# Antibody design against the KIAA0319 PKD domain

The target was a PKD domain of the human dyslexia-associated protein KIAA0319. Its site combined a patch of beta strands with the adjoining loops, and the binder was an antibody Fv.

Target sequence: RARAGGRHVLVLPNNSITLDGSRSTDDQRIVSYLWIRDGQSPAAGDVIDGSDHSVALQLTNLVEGVYTFHLRVTDSQGASDTDTATVEVQPD

Starting design: VH: QVQLVQSGAEVKKPGASVKVSCKAFGYTFTDYIMHWVRQAPGQGLEWVGWIFPFDGVTRYAQKFQGRVTMTRDTSISTAYMELSRLRSDDTAVYYCARGKSSSQGYYFAYWGQGTMVTVSS VL: DIQMTQSPSSVSASVGDRVTIACQASQSIGKYLNWYQQRPGKAPQLLIYKASKLQSGVPSRFSGSGSGTDFTLTINSLQPEDFATYYCQQSYKGPTTFGGGTKLEIK

Backbone model:
Amino acid sequence: RARAGGRHVLVLPNNSITLDGSRSTDDQRIVSYLWIRDGQSPAAGDVIDGSDHSVALQLTNLVEGVYTFHLRVTDSQGASDTDTATVEVQPD
Amino acid sequence: QVQLVQSGAEVKKPGASVKVSCKAFGYTFTDYIMHWVRQAPGQGLEWVGWIFPFDGVTRYAQKFQGRVTMTRDTSISTAYMELSRLRSDDTAVYYCARGKSSSQGYYFAYWGQGTMVTVSS
Amino acid sequence: DIQMTQSPSSVSASVGDRVTIACQASQSIGKYLNWYQQRPGKAPQLLIYKASKLQSGVPSRFSGSGSGTDFTLTINSLQPEDFATYYCQQSYKGPTTFGGGTKLEIK
Repeated sequence: RARAGGRHVLVLPNNSITLDGSRSTDDQRIVSYLWIRDGQSPAAGDVIDGSDHSVALQLTNLVEGVYTFHLRVTDSQGASDTDTATVEVQPD
Repeated sequence: QVQLVQSGAEVKKPGASVKVSCKAFGYTFTDYIMHWVRQAPGQGLEWVGWIFPFDGVTRYAQKFQGRVTMTRDTSISTAYMELSRLRSDDTAVYYCARGKSSSQGYYFAYWGQGTMVTVSS
Repeated sequence: DIQMTQSPSSVSASVGDRVTIACQASQSIGKYLNWYQQRPGKAPQLLIYKASKLQSGVPSRFSGSGSGTDFTLTINSLQPEDFATYYCQQSYKGPTTFGGGTKLEIK
């Protein structure tokens, strides 16, 4: 069961956040995490050090707008589930 | 190896519709946004829209809203773009494109070979 | 929508020359500017992303610079395969938009 952490709000100049998928659960062991940036999200904003393949997605340099990320988790038997998280970045 | 293979060239009359396919190889089709970009003869590049194959959600450039429909068939890893009520100025090569990574979808690292659509009376 | 203006529209050069191509955005896009190469009859290929980062497999004779509104692509020591059309693209804000292209021709 994927759990991406729901809705977040940032107010500039705060432009960094970590999205935490560690609350994801499965009756089999989770063997991979993948974060997918939705196409409606601003293209700006950087993913740190391959964290889009980790339980925790680390984002920096976010700009005003609404980011949507899909978290896909895959278990040891190849079954997968997906959840979404949003980050709304507001101007100061 | 990531590869995008598109359907063949089409010749259409004004008012008709065209449906272009893009079959994906070498990666998990549902993990990446698929973009469509067109190029009229001798002209630059124009973004048409995207589809997220996982859930089928789409977004289209305003210019194409109401005339373009993007769909996919996840069982054969194939995206489709249909453009209706064709006009002569829709004559272009239509490309599918995928971003560098699942989180870097607007850096178009992978392109199909292109599909020429010619609209003539 | 963010307008992208490229200059020049075409340039003639010889093998071994150094060429610069400019791209200007209608508003600040930070570093979110990408460059593509399109050889005749082929699909575009990503050369540079985030203004200055080389895509995997791109020769080091290509470099990019700039931020904000003004960007350049530089090709050092042109090779025969570099004669192509080059496009910039902003990836800062939707909808993503491309420059009109710069055609690099052999002199």

On the target, the strands contributed L34 through R37, F69, H70 and R72, while the loops contributed D38 through D49, D52 and N61. Numbering runs sequentially along each chain rather than following an antibody scheme.

All structures and binding outcomes here were computed, not measured. Each round applied replacements to the template, meaning the best design so far, and was compared with it.

## Round 1

Heavy-chain T30->Y, F52->V and S101->K together made predicted binding far weaker. In the template, heavy-chain T30 hydrogen-bonded to target R72, and heavy-chain F52 lay against target I36 and H70. The variant could not be placed reliably, so its contacts were unknown and no single replacement could be blamed.

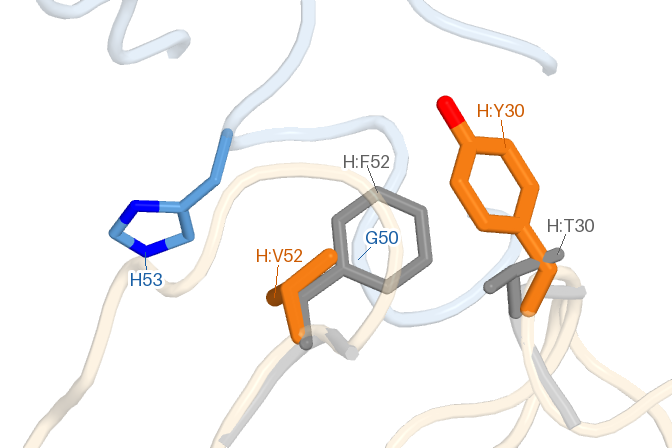
Heavy-chain F52->V and T30->Y near target G50 and H53, with the old binder overlaid on the new pose, old side chains in gray, new ones in orange and target residues in blue. These views use one predicted model apiece and draw its polar contacts as dashes; the discussion ignores those that don't recur across predictions.

## Round 2

Heavy-chain Q104->R was predicted to destabilize the complex severely. The glutamine had made no consistent target contact, and the arginine variant had no dependable binding orientation. The contacts did not explain the loss.

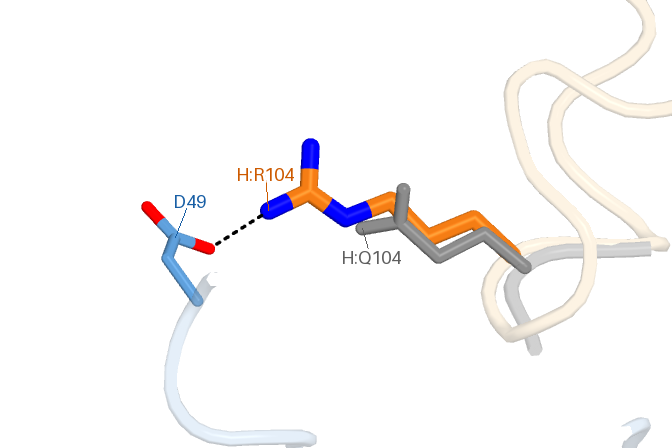
Heavy-chain Q104->R with target D49.

## Round 3

Heavy-chain S102->P and Y106->N, with light-chain Q55->H and S91->D, greatly underperformed in silico. Heavy-chain S102 had hydrogen-bonded to the target backbone at W35 and R37, and heavy-chain Y106 to that of target G39. The two light-chain positions had made little or no contact. The new complex was too uncertain to interpret, and the starting design remained the template.

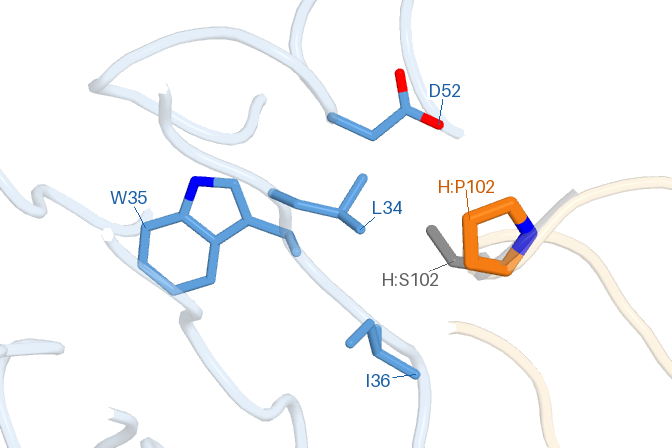
Heavy-chain S102->P with target L34, W35, I36 and D52.

## Round 4

Predicted binding was improved by heavy-chain F52->M and S102->P with light-chain G94->W, and this became the template. Heavy-chain P102 gave up serine's hydrogen bond to target W35, kept the backbone bond to target R37, and rested on target L34 as well as I36. Proline's nonpolar ring plausibly suited these aliphatic side chains, although it had also been present in round 3.

Heavy-chain position 52 shifted from target I36 and H70 to D38, while light-chain W94 had no persistent contact. The gain belonged to the set as a whole.

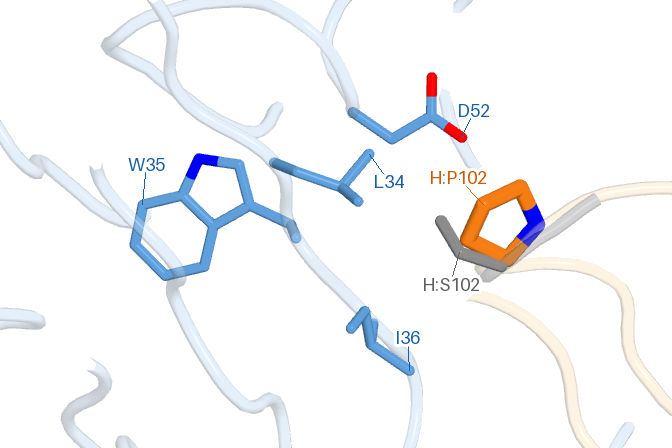
Heavy-chain S102->P beside target L34, W35, I36 and D52.

## Round 5

Heavy-chain F54->L and G99->N, with light-chain T96->L, were predicted to stabilize the complex and were carried forward. The smaller heavy-chain L54 stayed against target H70 but left I36. Light-chain L96 only grazed target A43, and heavy-chain N99 made no regular contact.

Elsewhere, heavy-chain D31 gained packing against target I36, while heavy-chain D55 came near the like-charged target D38. Some hydrogen bonds also disappeared, so the contacts offered no clear reason for the gain.

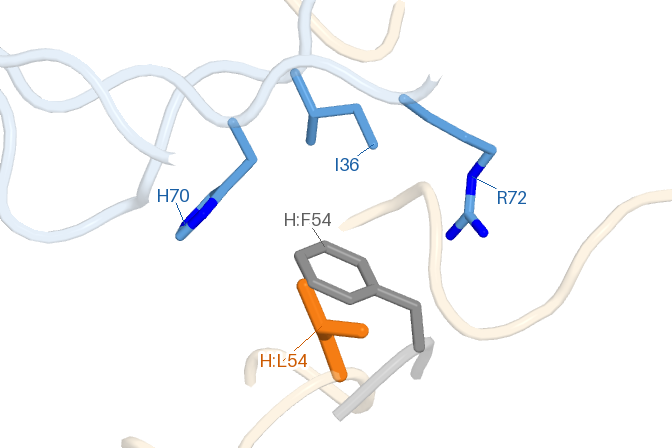
Heavy-chain F54->L with target I36, H70 and R72.

## Round 6

Heavy-chain S101->N, P102->E and S103->W, with light-chain S91->F, reduced predicted binding. The tryptophan covered a broad target surface including R37, V47 and F69. However, the hydrogen bonds from both heavy-chain serines to target D52 vanished, as did the proline's packing against target I36. Added bulk apparently did not compensate for losing small donors suited to a carboxylate and a ring suited to a nonpolar patch.

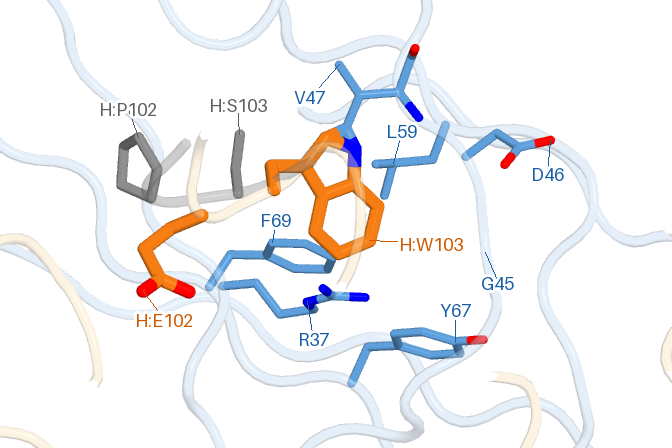
Heavy-chain S103->W and P102->E with target R37, D46, V47, L59, Y67 and F69.

## Round 7

With heavy-chain V57->S and Y106->N plus light-chain K93->Q and W94->Y, predicted binding was essentially unchanged, and the template was retained. The smaller heavy-chain residues loosened contact with target Q40, R37 and A43. Light-chain Y94 still lay on target A43 but lacked tryptophan's hydrogen bond to the target S41 backbone. Gains elsewhere, including a bond from heavy-chain Q104 to the target V47 backbone, may have offset these losses.

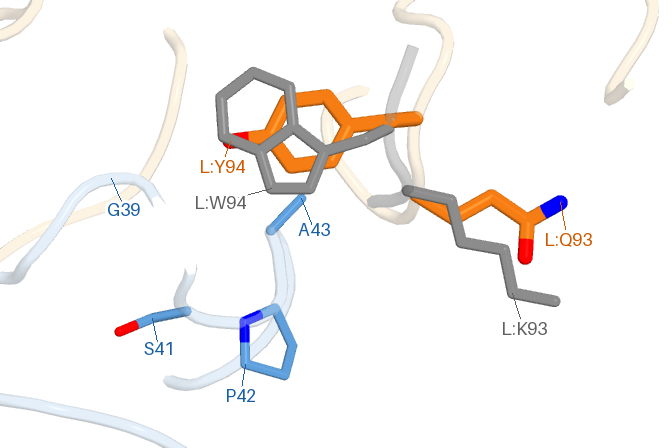
Light-chain W94->Y and K93->Q with target G39, S41, P42 and A43.

## Round 8

Heavy-chain V57->T slightly outperformed the template in silico and was adopted. Valine had packed against target Q40, whereas threonine only brushed it. A similarly sized but more polar side chain may have suited this polar neighbour, though no new contact accounted for the small gain.

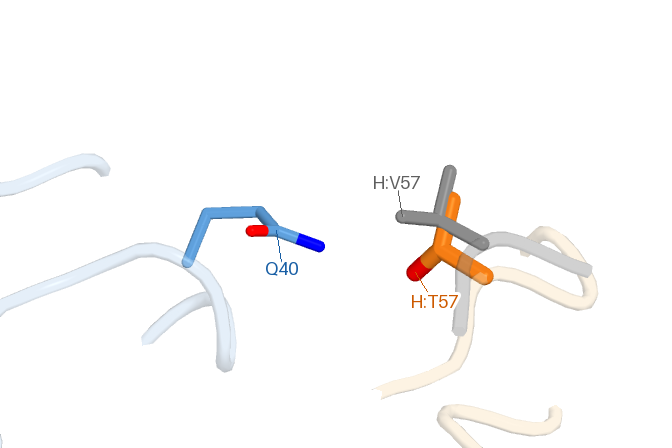
Heavy-chain V57->T beside target Q40.

## Round 9

Heavy-chain D31->Q and S103->K, with light-chain S91->I and Y92->W, sharply reduced predicted binding. Heavy-chain D31 had formed a salt bridge with target R72, heavy-chain S103 had bonded to target R37 and D52, and light-chain Y92 had held target A44. Disturbing several anchors together may have been too much, but no trustworthy structure emerged to confirm this.

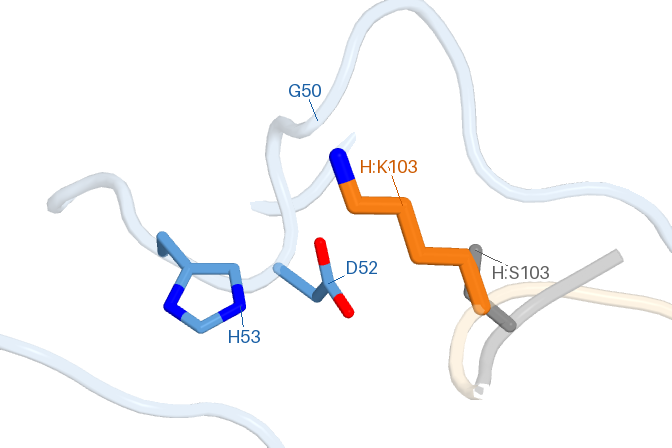
Heavy-chain S103->K near target G50, D52 and H53, with the old binder overlaid on the new pose.

## Round 10

Heavy-chain M34->I and Q104->R, with light-chain S91->D, left predicted binding about the same and were not kept. The arginine preserved glutamine's packing against target V47 and added a salt bridge to target D52, while light-chain Y32 lost packing against target D46. The other two positions had little or no contact before or after.

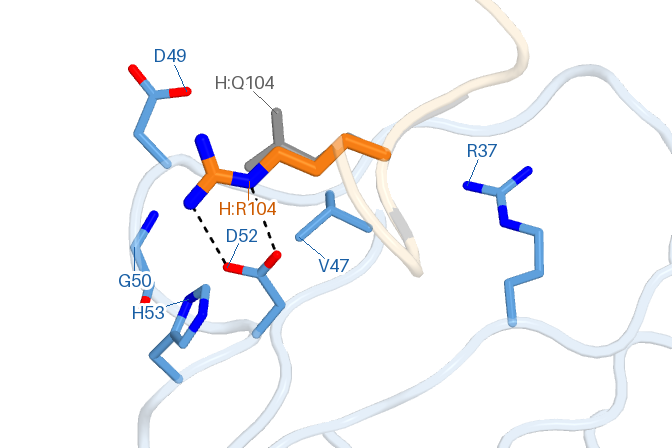
Heavy-chain Q104->R with target R37, V47, D49 and D52.

## Round 11

Heavy-chain Q104->R alone also left predicted binding effectively unchanged, so the template stood. The salt bridge to target D52 again came with lost packing between light-chain Y32 and target D46, possibly an even trade. The same replacement had been very damaging in round 2, showing that its effect depended on the surrounding design.

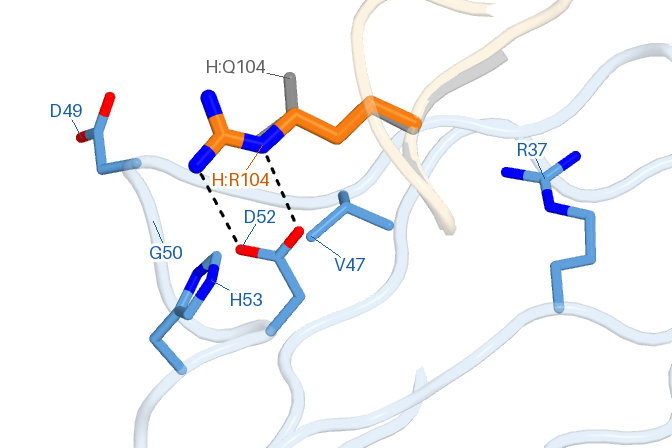
Heavy-chain Q104->R among target V47, D49, G50, D52 and H53.

## Round 12

Heavy-chain M52->P, S103->R and Q104->K, with light-chain K50->Y, were predicted to destabilize the complex greatly. The set removed the heavy-chain serine that bonded to target D52 and the light-chain lysine that paired with target D46. Proline may also have distorted CDR-H2. The variant's placement was unreliable, so the cause remained open.

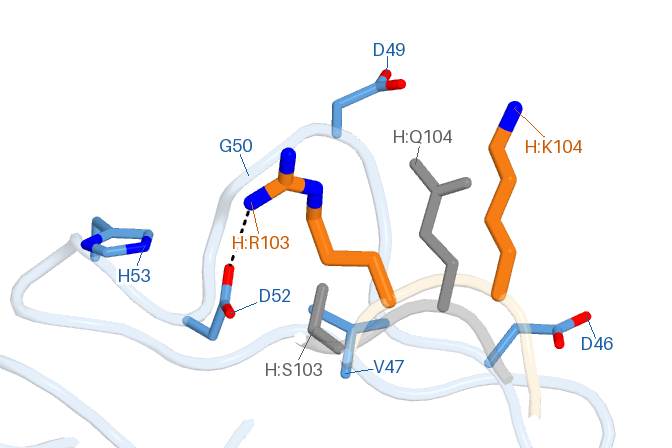
Heavy-chain S103->R and Q104->K near target D46, V47, D49 and D52, with the old binder overlaid on the new pose.

## Round 13

Predicted binding was weaker after heavy-chain P102->V. Valine kept the packing against target I36 and the backbone bond to target R37, but no longer reached target L34. Heavy-chain D31 and L54 also lost packing against the strands. This isolated replacement suggested that hydrophobicity was not enough, and that proline's ring helped seat the binder on this surface.

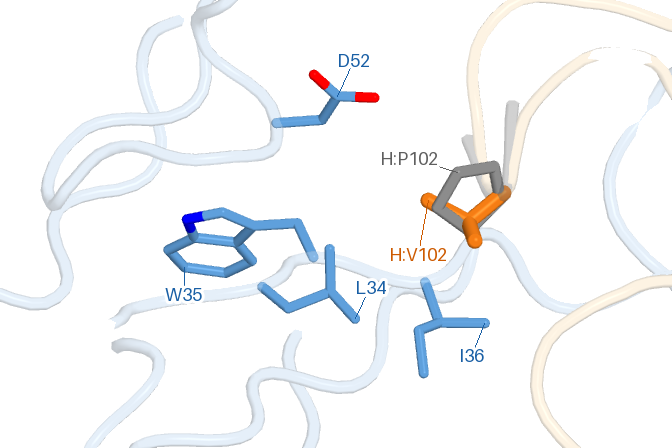
Heavy-chain P102->V with target L34, W35, I36 and D52.

## Round 14

Heavy-chain Q104->W with light-chain K50->Y and W94->R underperformed in silico. Heavy-chain W104 and light-chain Y50 both packed against and hydrogen-bonded to target D46, but the lysine's salt bridge was gone. Light-chain R94 kept the bond to the target S41 backbone while losing packing against target A43. Heavy-chain D31 and P102 also lost their packing on target I36. Any of these losses could have outweighed the new contacts.

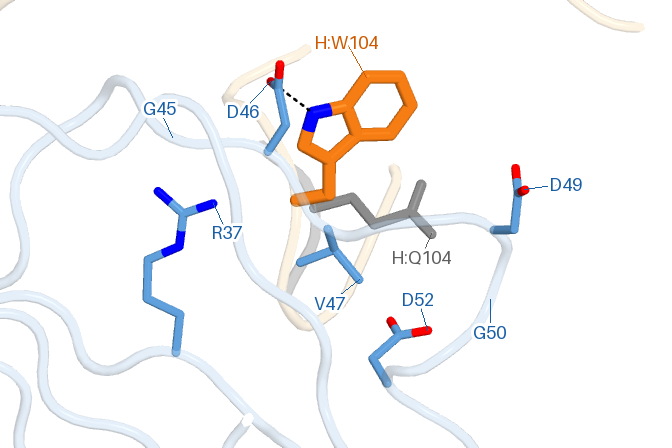
Heavy-chain Q104->W with target R37, G45, D46, V47 and D52.

## Round 15

Heavy-chain M52->F, L54->F and N99->D performed on a par with the template in silico and were not adopted. The restored phenylalanines made broader contact, heavy-chain F52 with target I36 and H70, and heavy-chain F54 with target H70 and T82. Heavy-chain position 99 still had no consistent partner. Extra aromatic packing brought no net benefit in this combination.

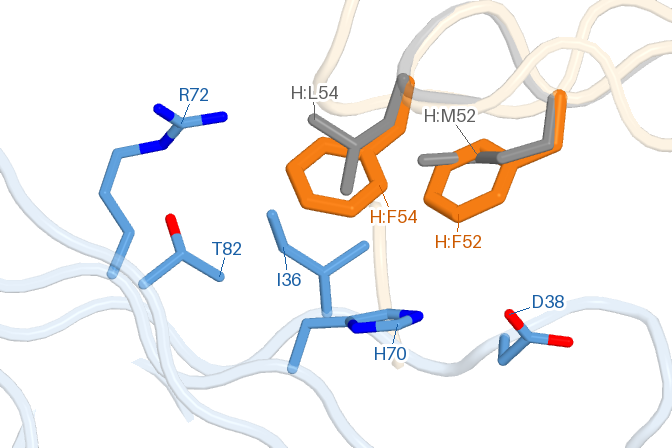
Heavy-chain L54->F and M52->F with target I36, D38, H70, R72 and T82.

## Round 16

Heavy-chain D55->L and Y106->N, with light-chain S91->D and Y92->F, gave stronger predicted binding and formed the new template. Heavy-chain L55 only skimmed target D38 and H70, but it removed a negative charge from beside that aspartate. Relief of repulsion was a plausible explanation, though it was not tested alone.

Light-chain F92 preserved the packing and backbone bond with target A44, and light-chain D91 remained peripheral. Heavy-chain N106 lost most of tyrosine's contact, while heavy-chain M52 gained packing against target D38 and heavy-chain Q104 bonded to the target V47 backbone.

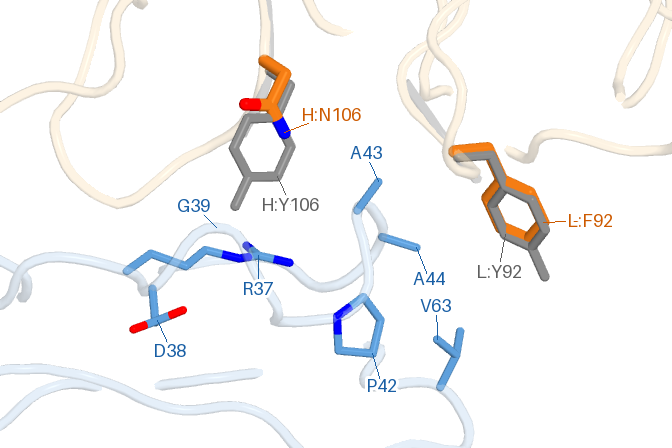
Light-chain Y92->F and heavy-chain Y106->N with target R37, G39, A43, A44 and V63.

## Round 17

Heavy-chain M52->N was predicted to destabilize the complex. Methionine had rested against target D38, whereas the shorter, polar asparagine scarcely reached target D38 and H70. Hydrogen bonds gained elsewhere, to target R72 and Q40, did not rescue it. The position appeared to prefer a larger nonpolar side chain.

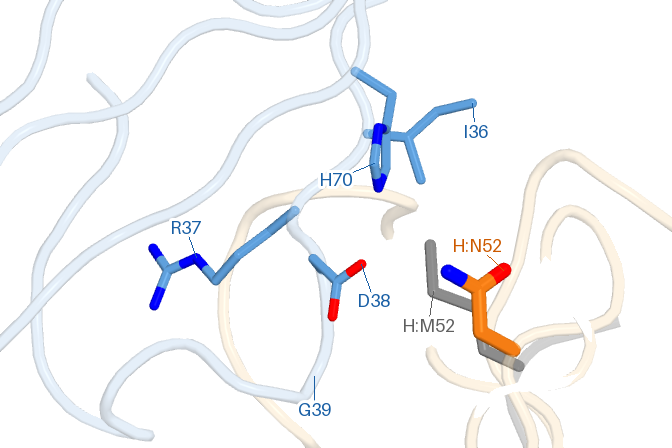
Heavy-chain M52->N with target I36, R37, D38, G39 and H70.

## Round 18

Light-chain K93->W made no appreciable difference to predicted binding and was not kept. Both residues had only glancing contact with target A43, so the large ring seemed to find little use. Heavy-chain T30 gained a hydrogen bond to target R72, while heavy-chain Q104 lost its bond to target V47.

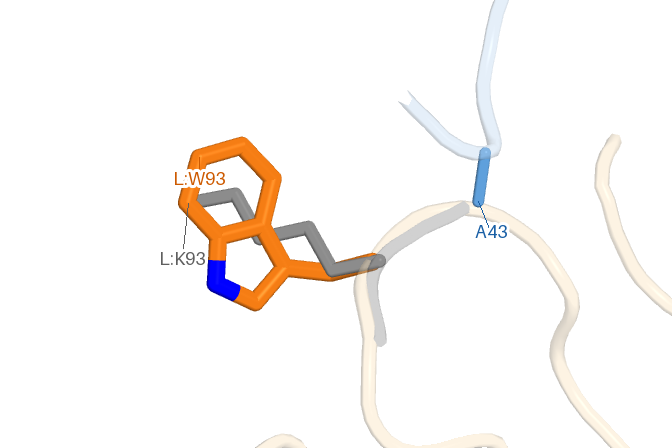
Light-chain K93->W beside target A43.

## Final design

The best design was the template from round 16, which far outperformed the starting design in silico and had a confidently modelled interface. It carried heavy-chain F52->M, F54->L, D55->L, V57->T, G99->N, S102->P and Y106->N, together with light-chain S91->D, Y92->F, G94->W and T96->L.

Final sequence: VH: QVQLVQSGAEVKKPGASVKVSCKAFGYTFTDYIMHWVRQAPGQGLEWVGWIMPLLGTTRYAQKFQGRVTMTRDTSISTAYMELSRLRSDDTAVYYCARNKSPSQGNYFAYWGQGTMVTVSS VL: DIQMTQSPSSVSASVGDRVTIACQASQSIGKYLNWYQQRPGKAPQLLIYKASKLQSGVPSRFSGSGSGTDFTLTINSLQPEDFATYYCQQDFKWPLTFGGGTKLEIK

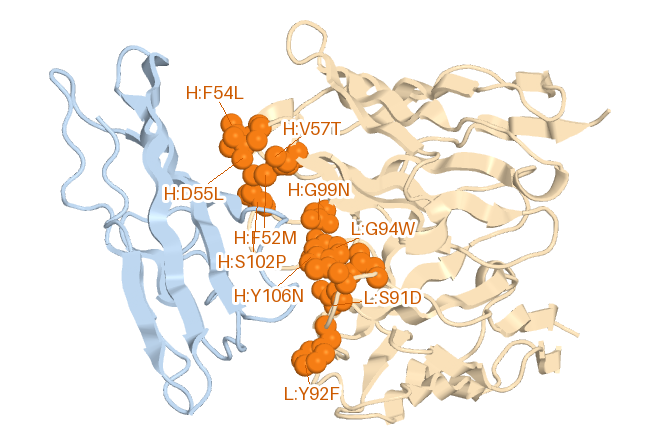
The whole final complex, with the target in pale blue, the binder in pale orange and side chains that differ from the start as orange spheres.

## What the predictions favored

At the centre of the interface, the predictions favored proline at heavy-chain 102, lying on target L34 and I36 and pairing with the target R37 backbone. Valine was a poorer substitute. Small hydrogen-bond donors at heavy-chain 101 and 103 served target D52, while heavy-chain Q104 held target V47.

Around the strands, the favored design had an acidic heavy-chain 31 opposite target R72, a sizeable nonpolar heavy-chain 52 near target I36 and D38, and a hydrophobic heavy-chain 54 on target H70. Along the target loop, it used light-chain Y32 to bond to target G45 and D46, an aromatic light-chain 92 on target A44, and light-chain W94 to cover target A43 and bond to the target S41 backbone.

The predictions argued against a short polar residue at heavy-chain 52. More tentatively, because the evidence came from combined replacements, they argued against bulky residues at heavy-chain 103, a negative charge at heavy-chain 55, and giving up the charges of heavy-chain D31 or light-chain K50. Preserving the close fit to the strands and the loop backbone was generally favored over adding large side chains or another salt bridge.